Biochemist: The target is 60S ribosomal protein L27 from Nematocida: MLFDKETVVILSKGKYAGCKGVIVEEIKKGDKFEYVTIVGLAKAPVPVTENMTDRQKKRRESVKCFVKKMNIRHLMSTKYKMENVFDKMQIVDTTDMSEKVCLVKEAEKLFKAAYANNPAHWVFKKQVV

The starting minibinder is: SEEEEEIKELELELEKAFSPENLKKIRKNYKKLLKLIEKKEKGINPAYFSYIYYSLLKGKEPGEIVKEFVEITPNGKKKLREVLSFVKKVQ

Modelled complex:
């Protein structure tokens, strides 16, 4: 399955074109349109060195996320998976701004923890400028 | 090796399909081509076309694009051939 839950994708359209993301809600049975929900990295964490100040380390390790419902025809599926990171995350109506802010903040925490556990994961590799 | 030869063949096909002249035409007709793939080419994901197109606009070399696409995409060689065949067909 190319667009299964936990699959890493590249967005090809919209504000976040070129960004990487993880499918957290797959296509629902019976839906007319093939949409999935993505948690994406608008800013991926960057490695730090011991010579950096605490402020520099904090900035480089920070993560910025987005949550979007997208048509799979605007997503490039990859062979990479990110398992057991977002499995407890509840996807509630992402059109509600206050719920979306909370969801994005939860996603940022989960991505940051995933980076601490596996910084070499393909999803964290730097995007080509 | 056989793998290296297939990659070189795909690089040449990409260079031909997206020659500077063809890329100008593709750029002018980008939205029409995307709609054509979305409506008429059900076996081709338009995101693959967009990935290649924007990679070229960012200045990536055809060889780099082919290697990246094949590396990351399930059944990537086949998918790339399908996109390039479509681009050649609509020239």
């Amino acid at each position: 399955m190319l667009f299964d839950k936990e699959t890493v994708v590249i967005l090809s359209k919209g504000k976040y074109a070129g960004c990487k993301g993880v499918i957290v809600e797959e296509i629902k049975k019976g839906d007319k349109f093939e949409y999935v929900t993505i948690v994406g990295l608008a800013k991926a964490p960057v490695p730090v060195t011991e010579n950096m100040t605490d402020r520099q380390k904090k900035r480089r390790e920070s993560v910025k996320c987005f949550v979007k419902k997208m048509n799979i025809r605007h997503l490039m599926s990859t062979k990479y998976k990110m398992e057991n990171v977002f499995d407890k995350m509840q996807i509630v109506d992402t059109t509600d701004m206050s719920e979306k802010v909370c969801l994005v903040k939860e996603a940022e925490k989960l991505f940051k923890a995933a980076y601490a556990n596996n910084p070499a994961h393909w999803v964290f590799k730097k995007q080509v400028v | 090796s056989e793998e290296e030869e297939e990659i070189k063949e795909l690089e040449l096909e990409l260079e031909k399909a997206f020659s500077p002249e063809n890329l100008k035409k593709i750029r002018k007709n980008y939205k029409k081509l995307l709609k054509l793939i979305e409506k008429k080419e059900k076996g081709i994901n338009p995101a693959y076309f967009s990935y290649i197109y924007y990679s070229l606009l960012k200045g990536k070399e055809p060889g780099e694009i082919v290697k990246e696409f094949v590396e990351i995409t399930p059944n990537g060689k086949k998918k790339l051939r399908e996109v390039l065949s479509f681009v050649k067909k609509v020239q």

Structural biologist: Every structure and binding effect we discuss is computed rather than measured.

Biochemist: What happens to predicted affinity when the binder's Glu41 goes to Lys and Pro74 to Asn?

Structural biologist: It falls. At loop position 74, proline lies against target Leu2, Thr78 and Lys79, while asparagine reaches only Lys79. Binder Glu38 gains a salt bridge to target Arg73, but the backbones of binder Ile37 and Ile44 lose their hydrogen bonds to it. The starting design remains the reference.

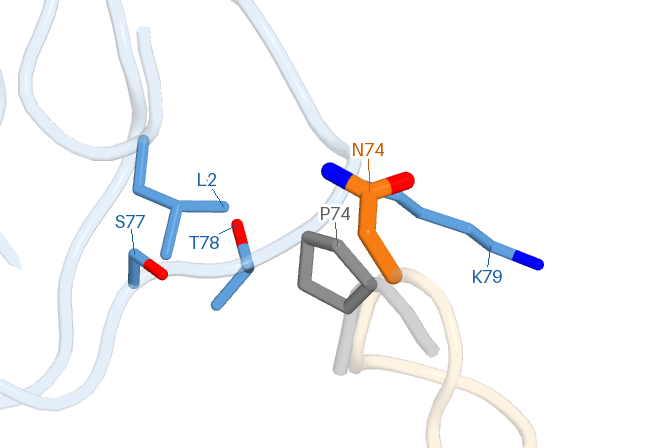
Pro74 to Asn near target Leu2, Thr78 and Lys79, with the old side chain gray, the new one orange and target residues blue. The close-ups each come from a single predicted structure, whose polar contacts are dashed; the discussion ignores those that don't recur across predictions.

Biochemist: Could Glu41 to His, Asn45 to Ser and Glu71 to Leu boost binding?

Structural biologist: No, binding is predicted to drop. Loop residue Asn45 hydrogen-bonds to the backbone of target Ile72 and Leu75 and rests against Arg73. Serine bonds to Arg73 and Leu75 but gives up that packing, and the same two binder backbone bonds disappear.

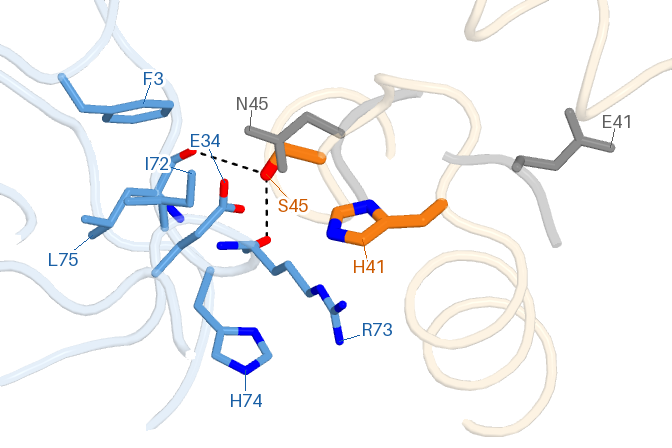
Asn45 to Ser and Glu41 to His, near target Ile72, Arg73 and Leu75.

Biochemist: Would Glu38 to Asp, Glu41 to Trp and Tyr54 to Trp make binding weaker or stronger?

Structural biologist: Stronger, by prediction, so this becomes the reference. In helix 2, Asp38 forms a salt bridge with target Arg73, which the glutamate only grazed. In helix 3, the larger Trp54 ring reaches target Ser12 and Val129, where tyrosine had no lasting contact. Either could help; Trp41 hardly engages the target.

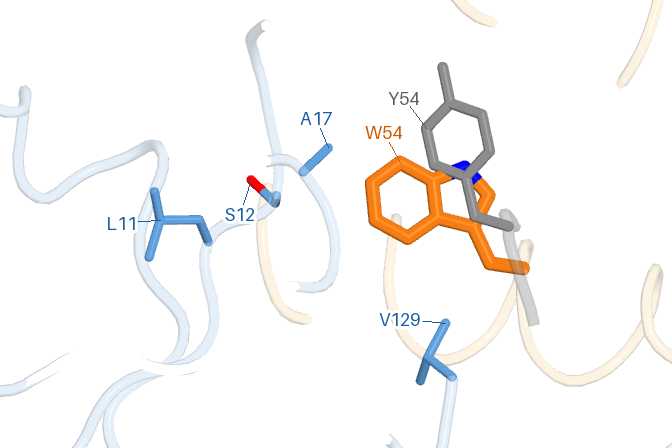
Tyr54 to Trp, near target Ser12 and Val129.

Biochemist: I need a binder at least as good as the reference. Do Asn45 to Gln, Lys60 to Arg and Glu68 to Phe clear that bar?

Structural biologist: No, the prediction falls far short. Phe68 in helix 4 picks up target Ile10 and Met76, and Arg60 keeps the lysine's contacts. But Gln45 loses the asparagine's hydrogen bonds, perhaps because it is one carbon too long, and the neighboring loop backbone releases target Arg73.

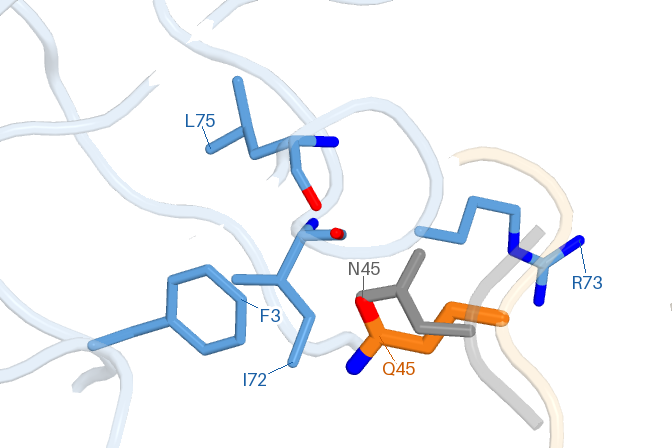
Asn45 to Gln, near target Ile72, Arg73 and Leu75.

Biochemist: Do Ala47 to Phe, Tyr51 to Leu and Glu71 to Tyr sacrifice binding strength?

Structural biologist: Yes, heavily, in the prediction, and no reliable complex emerges. Ala47 in helix 3 sits against target Leu75 and Met76, so a ring may not fit, though the changes can't be separated.

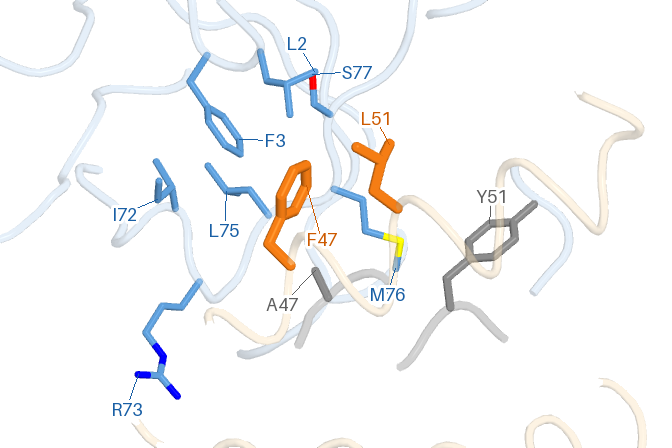
Ala47 to Phe and Tyr51 to Leu, near target Leu75 and Met76.

Biochemist: How does affinity respond to Pro46 to Ala, Trp54 to Tyr and Gly59 to Met?

Structural biologist: Predicted affinity falls sharply. Pro46 in helix 3 leans on target Arg73; alanine only brushes it, and the preceding loop loses its backbone bonds there. Tyr54 drops target Ser12, and Met59 finds no partner. Proline's rigidity may help position that loop.

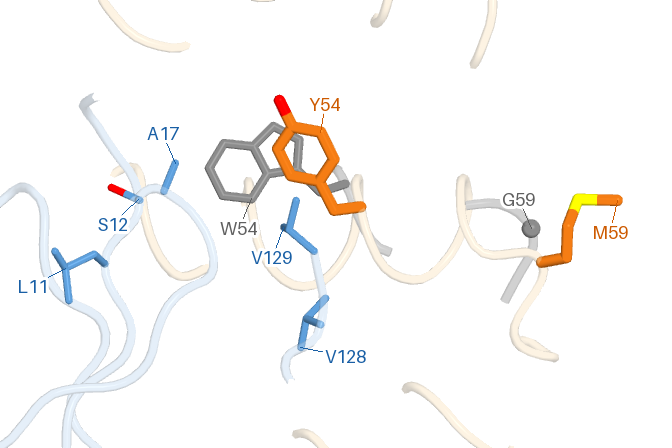
Trp54 to Tyr and Gly59 to Met, near target Ser12, Val128 and Val129.

Biochemist: Could Ala47 to Leu, Tyr48 to Val and Glu71 to Ala improve binding?

Structural biologist: No, predicted binding is much weaker, with no dependable placement. Ala47 and Tyr48 both rest on target Met76 in the reference, and crowding at 47 is again plausible.

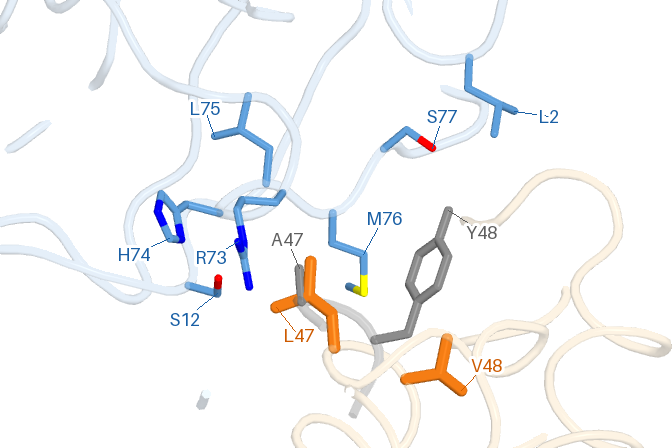
Ala47 to Leu and Tyr48 to Val, near target Leu75 and Met76.

Biochemist: With Asp38 to Glu, Tyr48 to Phe and Glu71 to Asp, is binding weaker or stronger?

Structural biologist: Much weaker, the prediction says. Asp71 in helix 4 adds a salt bridge to target Lys79, and Phe48 keeps target Met76. However, Glu38 loses the bridge to target Arg73, and the backbone bonds from binder Lys42 and Ile44 go too. The shorter acid may suit this arrangement better.

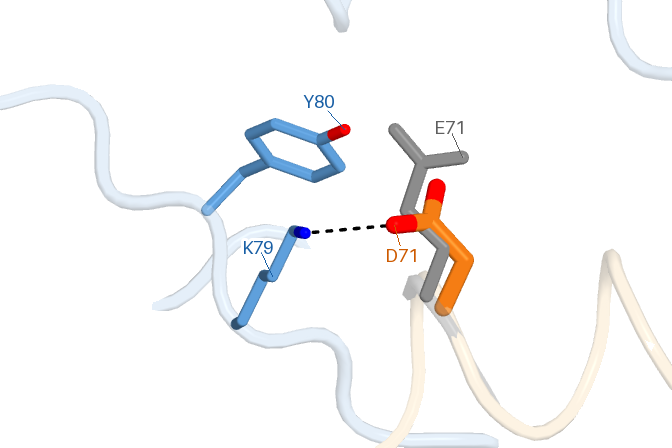
Glu71 to Asp, near target Lys79 and Tyr80.

Biochemist: Do Asn45 to Leu, Tyr51 to Arg and Lys58 to Leu at least match the reference?

Structural biologist: No, they are predicted to fall far below it, without a trustworthy complex. Leucine cannot make Asn45's side-chain hydrogen bonds, and Arg51 brings charge where tyrosine met the target's nonpolar Met76 and Val129. Either might be costly.

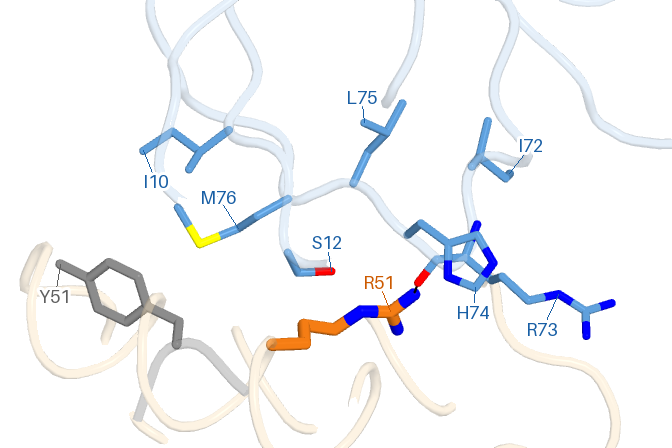
Tyr51 to Arg, near target Ile10, Ser12 and Met76.

Biochemist: Do Lys42 to Pro and Tyr48 to Pro cost binding strength?

Structural biologist: No, predicted strength improves, and this is the new reference. Pro42 keeps the loop's backbone bond to target Arg73, and Pro48 still touches target Met76. Binder Tyr51 gains target Ile10, while binder Trp54 leaves target Val129. The contacts explain little; the prolines may stiffen the loop and the start of helix 3.

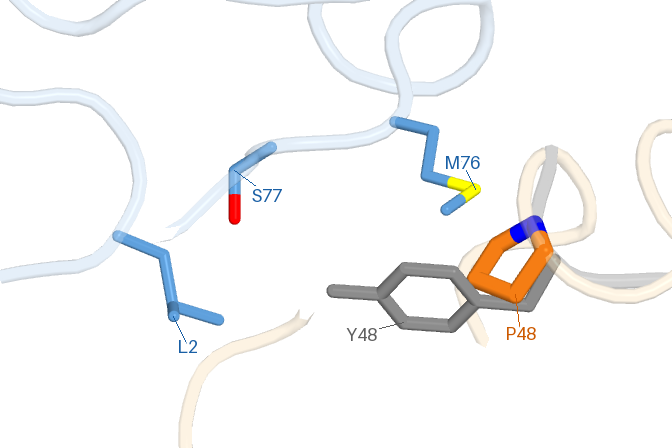
Tyr48 to Pro, near target Leu2, Met76 and Ser77.

Biochemist: What happens to affinity with Tyr51 to Leu, Thr73 to Val and Lys79 to Glu?

Structural biologist: It is predicted to rise, and all three carry forward. Leu51 keeps target Ile10, Met76 and Val129 and adds Ser12. Loop residue Val73, with a methyl replacing threonine's hydroxyl, settles against target Met76. Glu79 in helix 5 only skims target Met1, and binder Ser55 gains a bond to target Val128's backbone. Better nonpolar packing may be responsible.

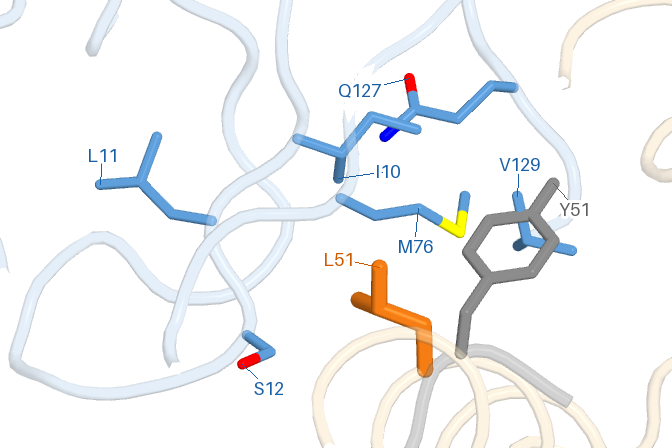
Tyr51 to Leu, near target Ile10, Ser12, Met76 and Val129.

Biochemist: Could Asp38 to Gln, Ala47 to Gln and Glu71 to Tyr strengthen binding?

Structural biologist: No, predicted binding drops steeply, leaving no credible arrangement. Gln38 lacks the charge for a salt bridge with target Arg73, and Gln47 adds bulk where alanine met target His74, Leu75 and Met76.

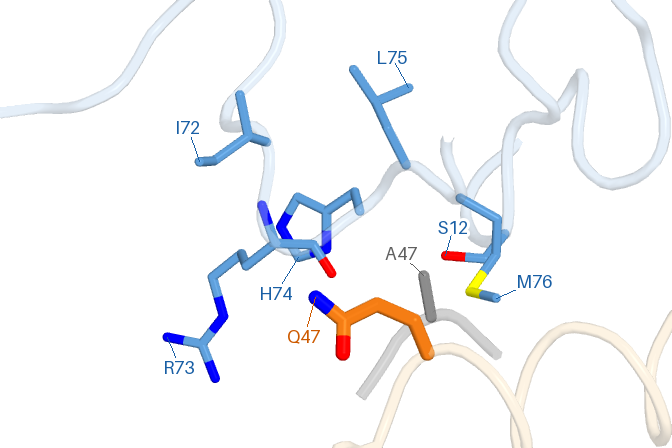
Ala47 to Gln, near target His74, Leu75 and Met76.

Biochemist: Would Leu51 to Ile, Glu64 to Pro and Glu79 to Asp bind weaker or stronger?

Structural biologist: Probably neither; the predictions are roughly equal, so the reference stays. Ile51, similar in size and greasiness, keeps leucine's partners. Pro64 in helix 4 touches target Val128 as glutamate did, and position 79 had little contact to lose.

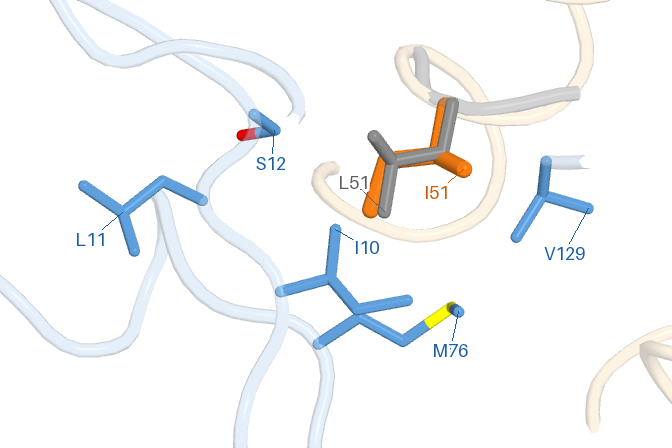
Leu51 to Ile, near target Ile10, Ser12, Met76 and Val129.

Biochemist: Is a variant with Glu64 to Leu and Ile72 to Leu at least as good as the reference?

Structural biologist: No, it is predicted to fall short. Leu64 loses target Val128. Leu72 in helix 4 keeps the backbone bond to target Lys79 and the packing against Tyr80 and Trp122, though its different branching might fit less well.

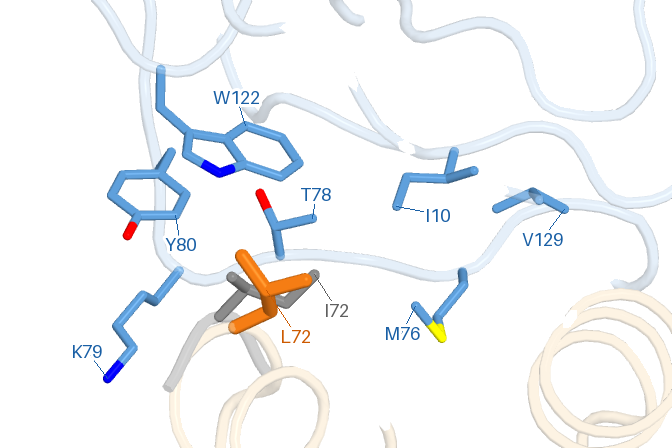
Ile72 to Leu, near target Lys79, Tyr80 and Trp122.

Biochemist: Do Pro48 to Val, Leu51 to Gln and Lys60 to Glu sacrifice strength?

Structural biologist: Yes, predicted strength declines. Val48 loses target Met1, while loop residue Glu60 still touches target Val128. Gln51 keeps leucine's neighbors but sets a polar amide on a mostly nonpolar patch, which may be unfavorable.

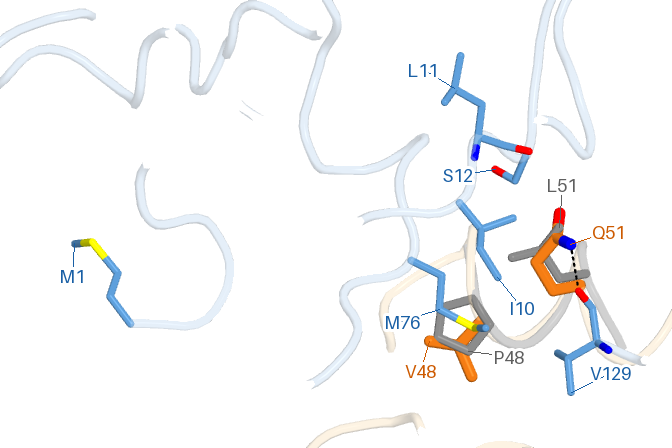
Leu51 to Gln and Pro48 to Val, near target Met1, Ile10, Met76 and Val129.

Biochemist: What do Phe69 to Met and Glu71 to Ile do to affinity?

Structural biologist: Predicted affinity falls a long way. In helix 4, Met69 still meets target Met76, and Ile71 keeps the backbone bond to target Lys79. The contacts don't explain so large a drop; losing the rigid ring or the acid beside the lysine could matter.

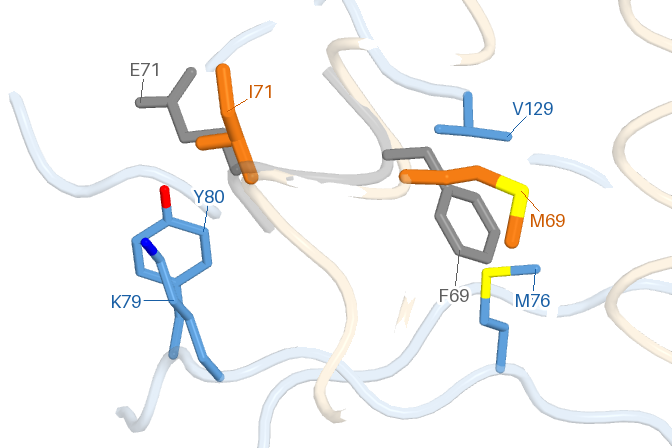
Glu71 to Ile and Phe69 to Met, near target Met76 and Lys79.

Biochemist: Could Glu64 to Pro and Glu71 to Asp boost binding?

Structural biologist: No, predicted binding stays about level, and the reference stands. Asp71 again bridges to target Lys79 and Pro64 keeps target Val128, while contacts with target Met1 slip away. An extra salt bridge need not bring a net gain.

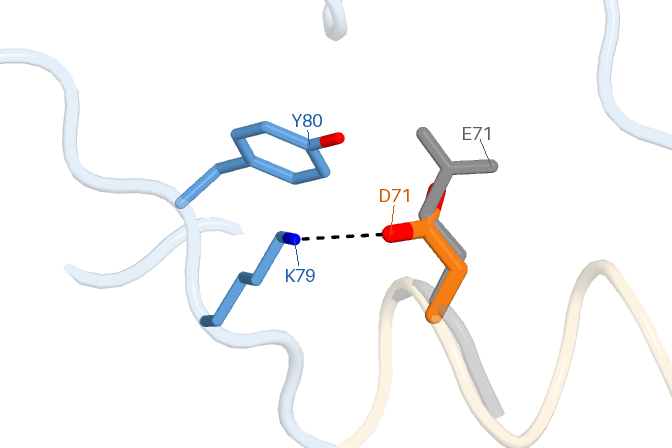
Glu71 to Asp, near target Lys79 and Tyr80.

Biochemist: Which design is best overall?

Structural biologist: The one from round 11, predicted to bind far better than the start, with a confidently modelled interface: SEEEEEIKELELELEKAFSPENLKKIRKNYKKLLKLIDKKWPGINPAPFSLIYWSLLKGKEPGEIVKEFVEIVPNGKKELREVLSFVKKVQ

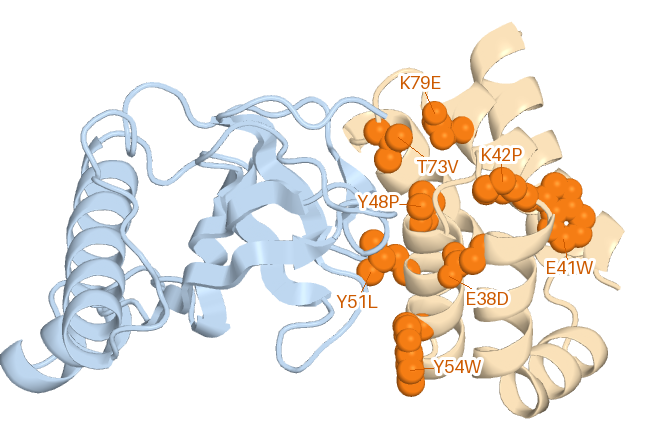
The final complex, with the target pale blue, the binder pale orange and side chains that differ from the start as orange spheres.

Biochemist: What does this target want from a binder?

Structural biologist: The predictions favor enclosing target Arg73 with a short acid at binder position 38, backbone hydrogen bonds from 42 and 44, and packing from Pro46. Binder Asn45 bonds to the target backbone alongside, and prolines suit 42 and 48.

Around target Met76, they favor nonpolar binder residues: a small Ala47, Leu or Ile at 51, Phe69 and Val73. Binder Ile72 and Pro74 cover the target's stretch from Thr78 to Tyr80, with an acid at 71 beside target Lys79. Binder Ser55, Lys60, Glu64, Ile65 and Glu68 hold the target's tail around Val128.

Avoid bulk at 47, replacing Asn45, polar side chains at 51 and disturbing the loop around target Arg73. Since the changes came in groups, each of these preferences is an inference.